# Binding a Methionine-Bearing Helix of a YCII-Related Protein

A methionine juts from a helix of the target, a YCII-related domain-containing protein from Bacteroidota, and offers its flexible, nonpolar side chain to a partner. Around it lie a second methionine and a row of alanines, with charged residues toward either end. The partner here is an 81-residue minibinder.

Target sequence: MKKFVVIYHAPAAAMAGMATATEEEKAKGMAAWMAWKAQHDSHILDFGAPLMGGQRLEAGGKWANSANEVSGYSLVQAESAEQLRGMLENHLHLAWAPGCAIEIHEAVPM

Starting binder sequence: SKKLLEAIKEILDQIEDPVVKAFLEEVVLALMEGKYEELYSINFSEEMSEEQKEEFIELLEEIIEELEKEEEKEKKKKKNQ

Predicted complex (target, then binder):
Amino acid sequence: MKKFVVIYHAPAAAMAGMATATEEEKAKGMAAWMAWKAQHDSHILDFGAPLMGGQRLEAGGKWANSANEVSGYSLVQAESAEQLRGMLENHLHLAWAPGCAIEIHEAVPM
Amino acid sequence: SKKLLEAIKEILDQIEDPVVKAFLEEVVLALMEGKYEELYSINFSEEMSEEQKEEFIELLEEIIEELEKEEEKEKKKKKNQ
Repeated sequence: MKKFVVIYHAPAAAMAGMATATEEEKAKGMAAWMAWKAQHDSHILDFGAPLMGGQRLEAGGKWANSANEVSGYSLVQAESAEQLRGMLENHLHLAWAPGCAIEIHEAVPM
Repeated sequence: SKKLLEAIKEILDQIEDPVVKAFLEEVVLALMEGKYEELYSINFSEEMSEEQKEEFIELLEEIIEELEKEEEKEKKKKKNQ
């Protein structure tokens, strides 16, 4: 199998909405993530975590806040990018808020 | 809520497969207590067959429906205030 980094994106407005989420809303969201995890358990190398506080440094520059809106990650294995796309096509993250997105990157063995 | 917990308990009480029941009870308890880090490490494939995982997922989706009903009820309650 090939290894992939899955990057979840969420705009600042969606992230701010989490601060006001009820316990039921949080439980529903996490339950949906668990269903996805159980469905694809053999493909998941690292379920991942929510991410925050992104920072960026360029040559000759200073540390600044990242504008990439990265909100989470997973490490997943699949036979192909096509198989992984099928696993993610209706992922709950896409329905969370406008502007949420998922991108995938193959980790090429060195 | 008390009605949400009763509905979830009814789902759990109907489970005949003791492995599926134990896993779903563990997940539900962690969800209700907000202990989400405990959920990240669960390895379903080592403990359950594919058929058991399918039953687990189906039952978890029923619980999601109960949580969704409670969420909609709370939205209507706020709207009426």

All structures and effects on binding are computed, not measured. Each mutant is made from and compared with the baseline, the best design up to that point. Swaps are always in the binder, and target residues are identified as such.

## The long flank of helix 4

Provided E61L and E74R are present, the binder's hold on the target is predicted to loosen greatly. Neither glutamate, both on binder helix 4, has a lasting contact with the target, and the mutant cannot be placed reliably. The contacts leave this loss unexplained, and the starting design remains the baseline.

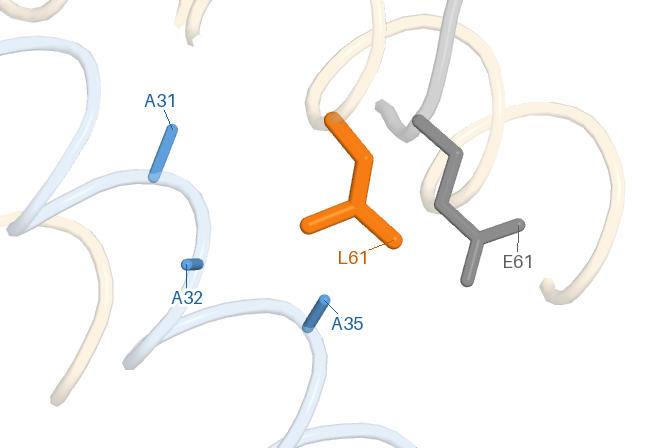
E61L is overlaid on the baseline pose near target A31, A32 and A35, with the old side chain gray, the new one orange and target residues blue. The close-ups each come from a single predicted structure, whose polar contacts are dashed; the discussion ignores those that don't recur across predictions.

With E37A, K53R and E74R, the modelled interaction is disfavoured. Binder position 37 stays clear of the target, while R53 gains a hydrogen bond to the backbone of target A38 and R74 a salt bridge with target E24. These attractive pairings do not account for the decline, a reminder that added contacts need not make a better design. The swaps are dropped.

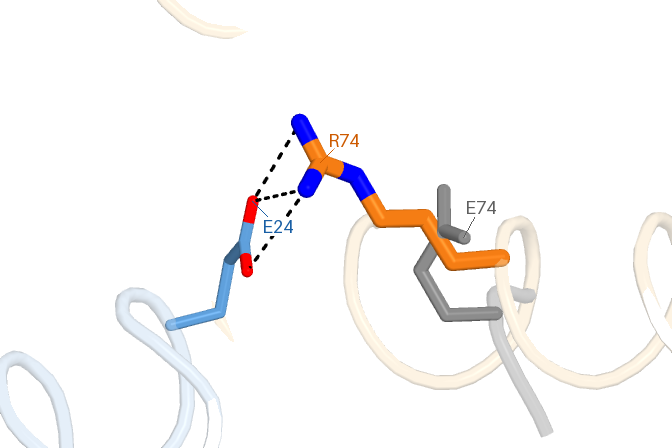
E74R is shown beside target E24.

## Around the methionines and the adjoining loop

The combination of Y36K, L39V and L67M seems to hurt predicted binding badly. On binder helix 3, Y36 lies against target K26 and M30, and L39 spans target M30 and M34. The lysine keeps only M30 and the shorter valine only M34, while binder M67 retains the leucine's partners. Thinner cover over this patch is a plausible cause, and the baseline stands.

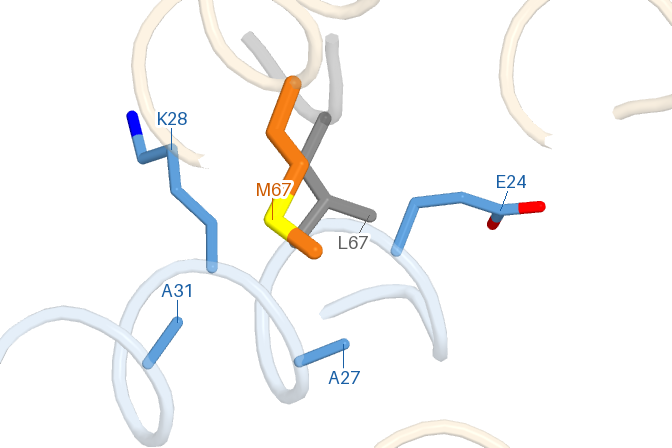
L67M is shown among target E24, A27, K28 and A31.

When S1Y and I42E are present, the computed hold is far looser. The binder's first residue loses only a glancing touch on target E24. In the binder loop, E42 preserves the backbone hydrogen bond to target K37, but nearby F44 loses its packing and backbone bond with target D41. A charge in place of isoleucine may unsettle the loop, and neither swap is kept.

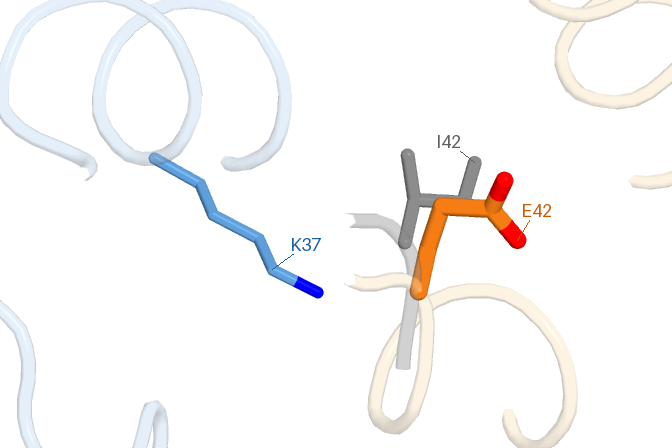
I42E is shown beside target K37.

In the mutant bearing L31Y, L67M and E71I, predicted binding is strongly disfavoured. L31, on binder helix 2, rests on target M30 and A31, whereas the larger tyrosine meets target A27 instead. Binder Y36 also parts from target K26, and binder L39 from target M30. Although I71 lies along target E24, E25 and K28, crowding near the methionine may outweigh any benefit. The baseline is unchanged.

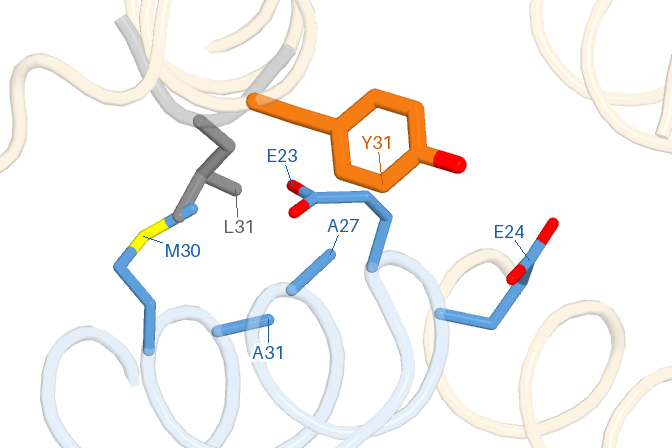
L31Y is shown near target A27, M30 and A31.

The Y36H and N43S pair seems to do essentially nothing to predicted binding. Histidine covers target K26 and M30 as tyrosine does, suggesting that a smaller ring can serve here. Binder residue 43 only grazes target D41 in either form. The baseline keeps its tyrosine and asparagine.

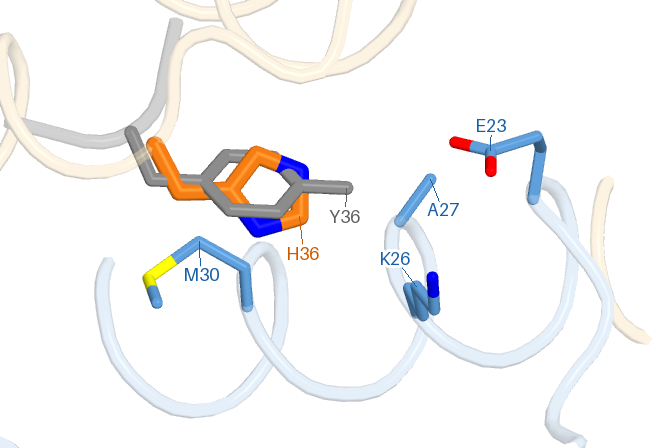
Y36H is shown with target K26, A27 and M30.

Provided Y36W and L60A are present, the hold is expected to loosen sharply. In the baseline, Y36 covers target K26 and M30, and L60 reaches from helix 4 to target A31, M34 and A35. No dependable arrangement emerges for the mutant, so its contacts are unknown. Tryptophan could be too bulky, or alanine could leave a hollow, and both are set aside.

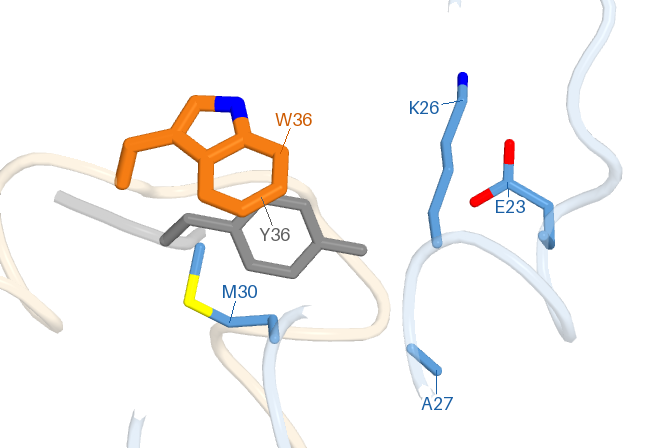
Y36W is shown with target E23, K26, A27 and M30.

## The acidic end and the neighbouring core

With E70T and E71L, the predicted interaction is favoured. The original glutamates on binder helix 4 sit close to target E24 and E25, where like charges repel. T70 merely brushes E24, and L71 lies against target E24, E25 and K28, whose side chains have nonpolar stems. The salt bridge to target K28 passes from binder E71 to E68. Relief of repulsion probably contributes, and both swaps enter the baseline.

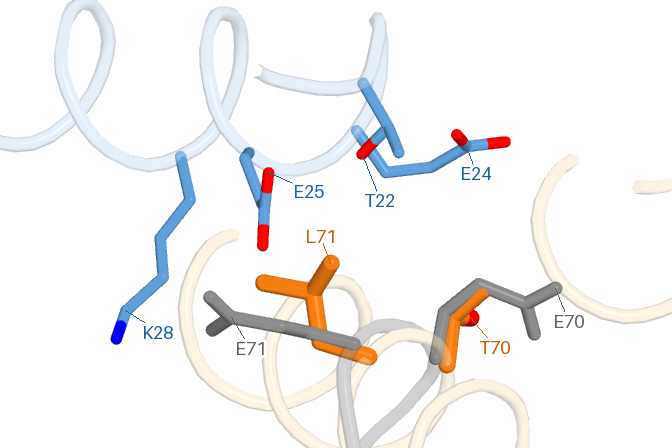
E70T and E71L are shown opposite target E24, E25 and K28.

Together, L60N and L71I seem to leave computed binding about where it is. N60 trades packing on target A31, M34 and A35 for a hydrogen bond to the A31 backbone. I71 keeps the leucine's partners, and binder L67 and T70 settle against target E24. Gains and losses may cancel, and the pair is not adopted.

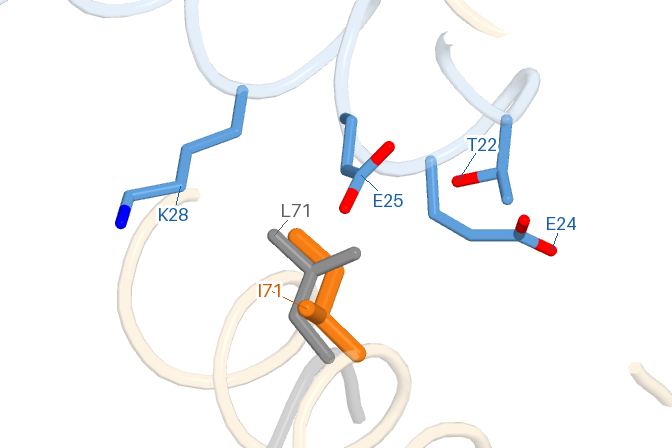
L71I is shown near target E24, E25 and K28.

With L39I and E68P in place, the modelled hold weakens greatly. Like valine earlier, I39 touches target M34 but misses M30, suggesting that branching close to the backbone fits poorly here. P68 gives up the salt bridge to target K28, and proline may also distort helix 4 because it lacks a backbone amide hydrogen. The baseline stays.

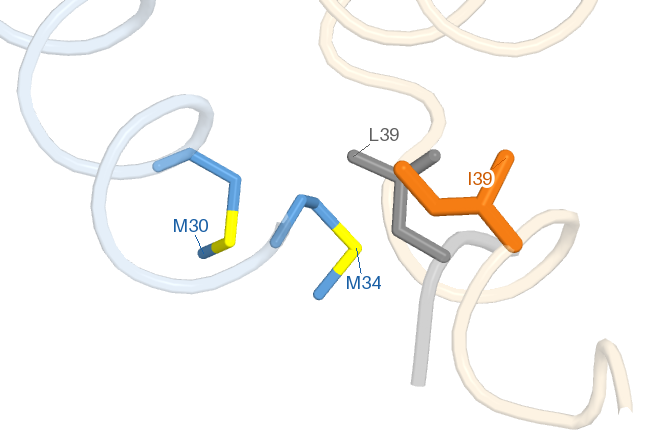
L39I is shown with target M30 and M34.

Under I42A and E74A, predicted interaction is heavily disfavoured. In the baseline, I42 makes a backbone hydrogen bond to target K37 and E74 sits near the like-charged target E24. The mutant's placement is too uncertain to describe. Removing a repulsion should do little harm, so suspicion falls on lost support for the binder loop, though the swaps are not tested separately. Neither is retained.

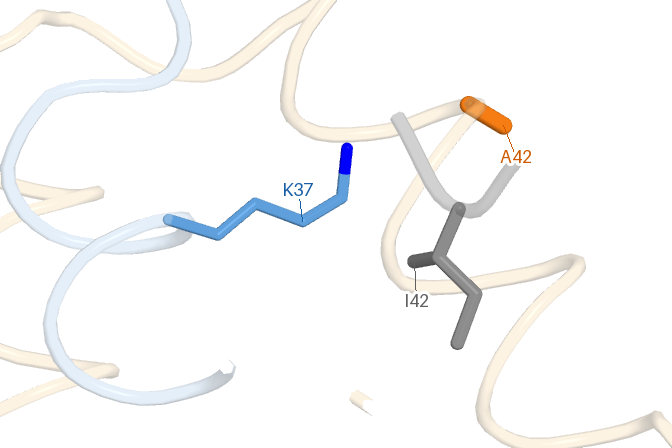
I42A is overlaid on the baseline pose beside target K37.

The set L31N, Y40Q and E61S seems to hurt modelled binding. Binder Y40 spreads across target M30, F47 and P50, while glutamine keeps only F47 and bonds to the backbone of target G48. Binder N31 bonds to the backbone of target A27 but leaves target A31, and position 61 remains outside the interface. The new hydrogen bonds apparently fail to repay the lost nonpolar packing, and the mutant is discarded.

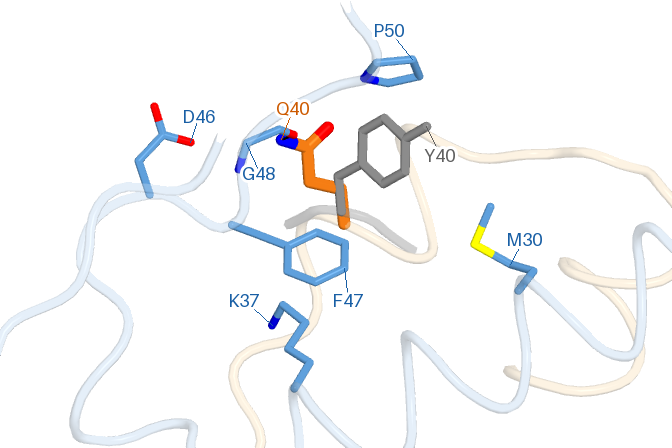
Y40Q is shown among target M30, F47, G48 and P50.

## Along the alanine row

Provided L4I, I64A and E74R are present, the predicted hold is much looser. Binder I64 covers target K28, A31 and A32, whereas alanine scarcely reaches the first two. I4 gains packing and R74 a salt bridge, both with target E24. An alanine facing alanines likely leaves a gap that such peripheral contacts cannot offset. The baseline is retained.

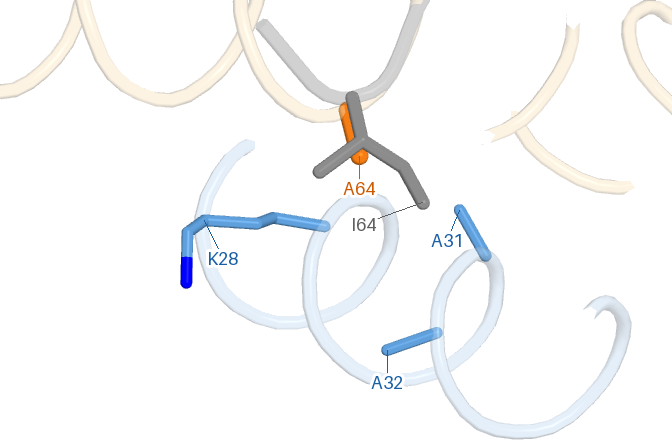
I64A is shown opposite target K28, A31 and A32.

With K53R, F56M and I57A, the computed interaction is favoured. Where lysine only skims target A38, R53 packs against it and bonds to its backbone. M56 keeps the phenylalanine's contact with that alanine, and binder residue 57 shifts from target A38 and Q39 to A35. Binder V27 now meets target M34, so smaller side chains may allow closer seating. R53 makes the same bond in an earlier, poorer mutant, so that bond is no guarantee of a gain. All three swaps join the baseline.

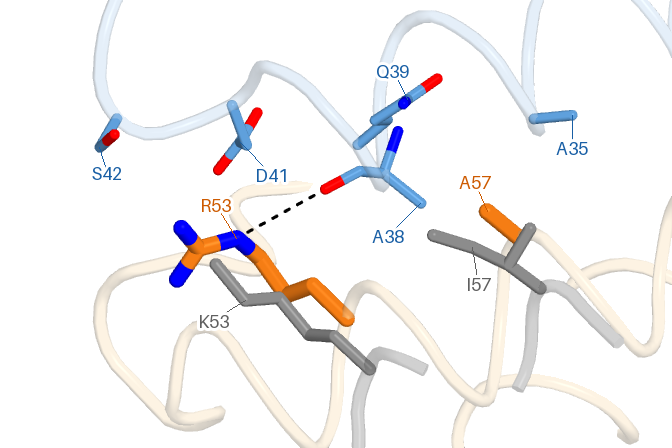
I57A and K53R are shown near target A35, A38 and Q39.

The M56L and L71I pair seems to help predicted binding. L56 stays on target A38 with a less flexible side chain. In this baseline L71 touches only target E24 and E25; I71 adds target K28, while binder L67 and T70 close onto E24. A snugger fit is plausible, but L71I brings no net gain alongside L60N, and neither swap can take sole credit. Both are carried forward.

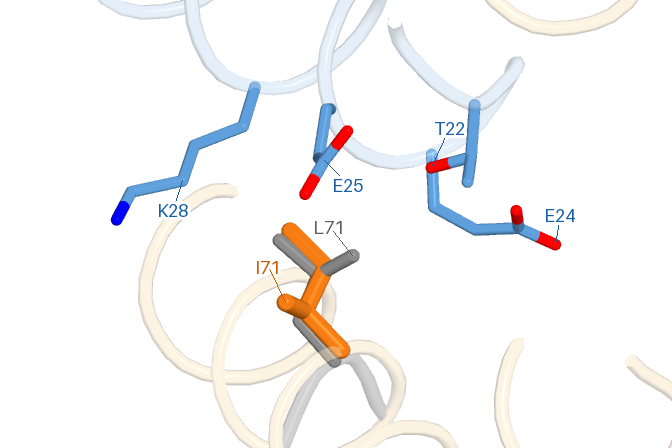
L71I is shown with target T22, E24, E25 and K28.

When I42F and A57V are present, the hold is expected to loosen. Binder F42 preserves the backbone bond to target K37. V57 extends beyond target A35 to A38 and Q39, but binder L56 loses A38 and binder V27 loses target M34. Valine may prop the helices apart, as the original isoleucine may do, although the loop swap could also be responsible. The baseline stands.

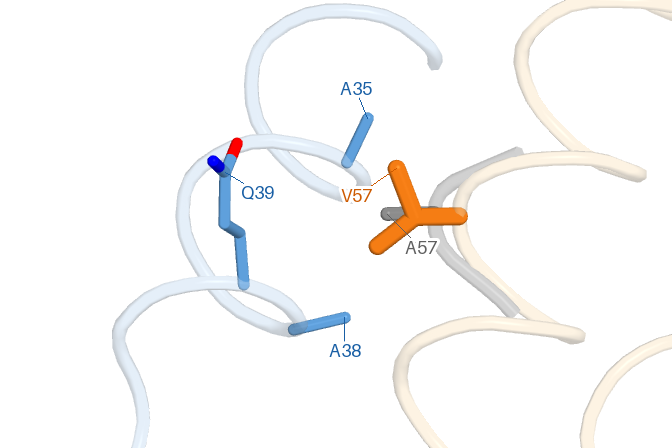
A57V is shown opposite target A35, A38 and Q39.

Under R53W, L60I and I64W, the modelled interaction is strongly disfavoured. The binder sits differently: residue 53 moves from target A38 to E23, E24 and A27, and residue 64 from target K28, A31 and A32 to W33, M34 and F47. Binder residue 60 keeps target M34 but exchanges A35 for A27, M30 and A31. The tryptophans are probably too large for the close fit along the alanines, and the swaps are rejected.

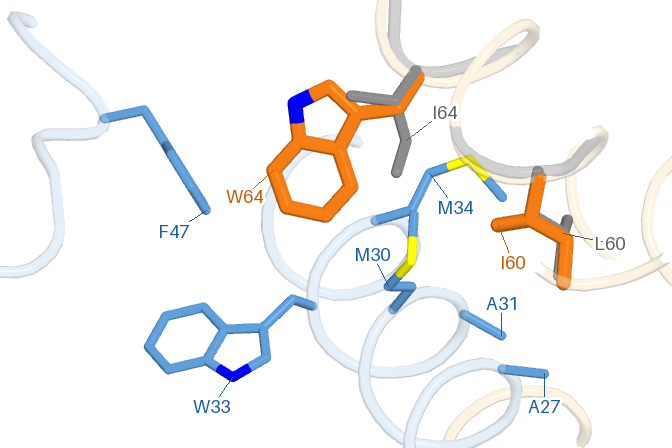
I64W and L60I are shown near target M30, W33, M34 and F47, with the old binder overlaid on the new pose.

## The interface as a whole

The best design carries K53R, F56L, I57A, E70T and E71I relative to the start. It is predicted to bind far better, and its interface is modelled with confidence.

Final binder sequence: SKKLLEAIKEILDQIEDPVVKAFLEEVVLALMEGKYEELYSINFSEEMSEEQREELAELLEEIIEELEKTIEKEKKKKKNQ

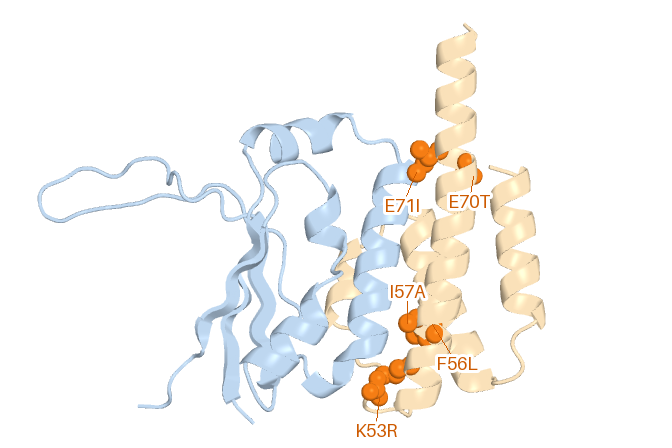
The final complex is shown with the target pale blue, the binder pale orange and the side chains that differ from the start as orange spheres.

The predictions favour a nonpolar cover over target M30 and M34, supplied by binder V27, L31, L39 and the rings of Y36 and Y40, with histidine an apparent alternative at 36. In the binder loop, I42, F44 and S45 provide hydrogen bonds to target K37 and D41. Every mutant that replaces I42 fares worse, even though its contact is through the backbone.

Along the target's alanines, the favoured helix 4 has aliphatic side chains of moderate size at 56, 60 and 64, a small one at 57, and an arginine at 53 that reaches the target backbone. Position 60 may also tolerate asparagine. Opposite target E24 and E25, the predictions prefer an uncharged residue at 70 and a nonpolar one at 71, with binder E68 paired to target K28.

Because the swaps come in groups, these preferences are inferences. The predictions argue against acids at binder positions 70 and 71, valine or isoleucine at 39, proline within helix 4, and side chains that either overfill or vacate the space above the target's methionines and alanines.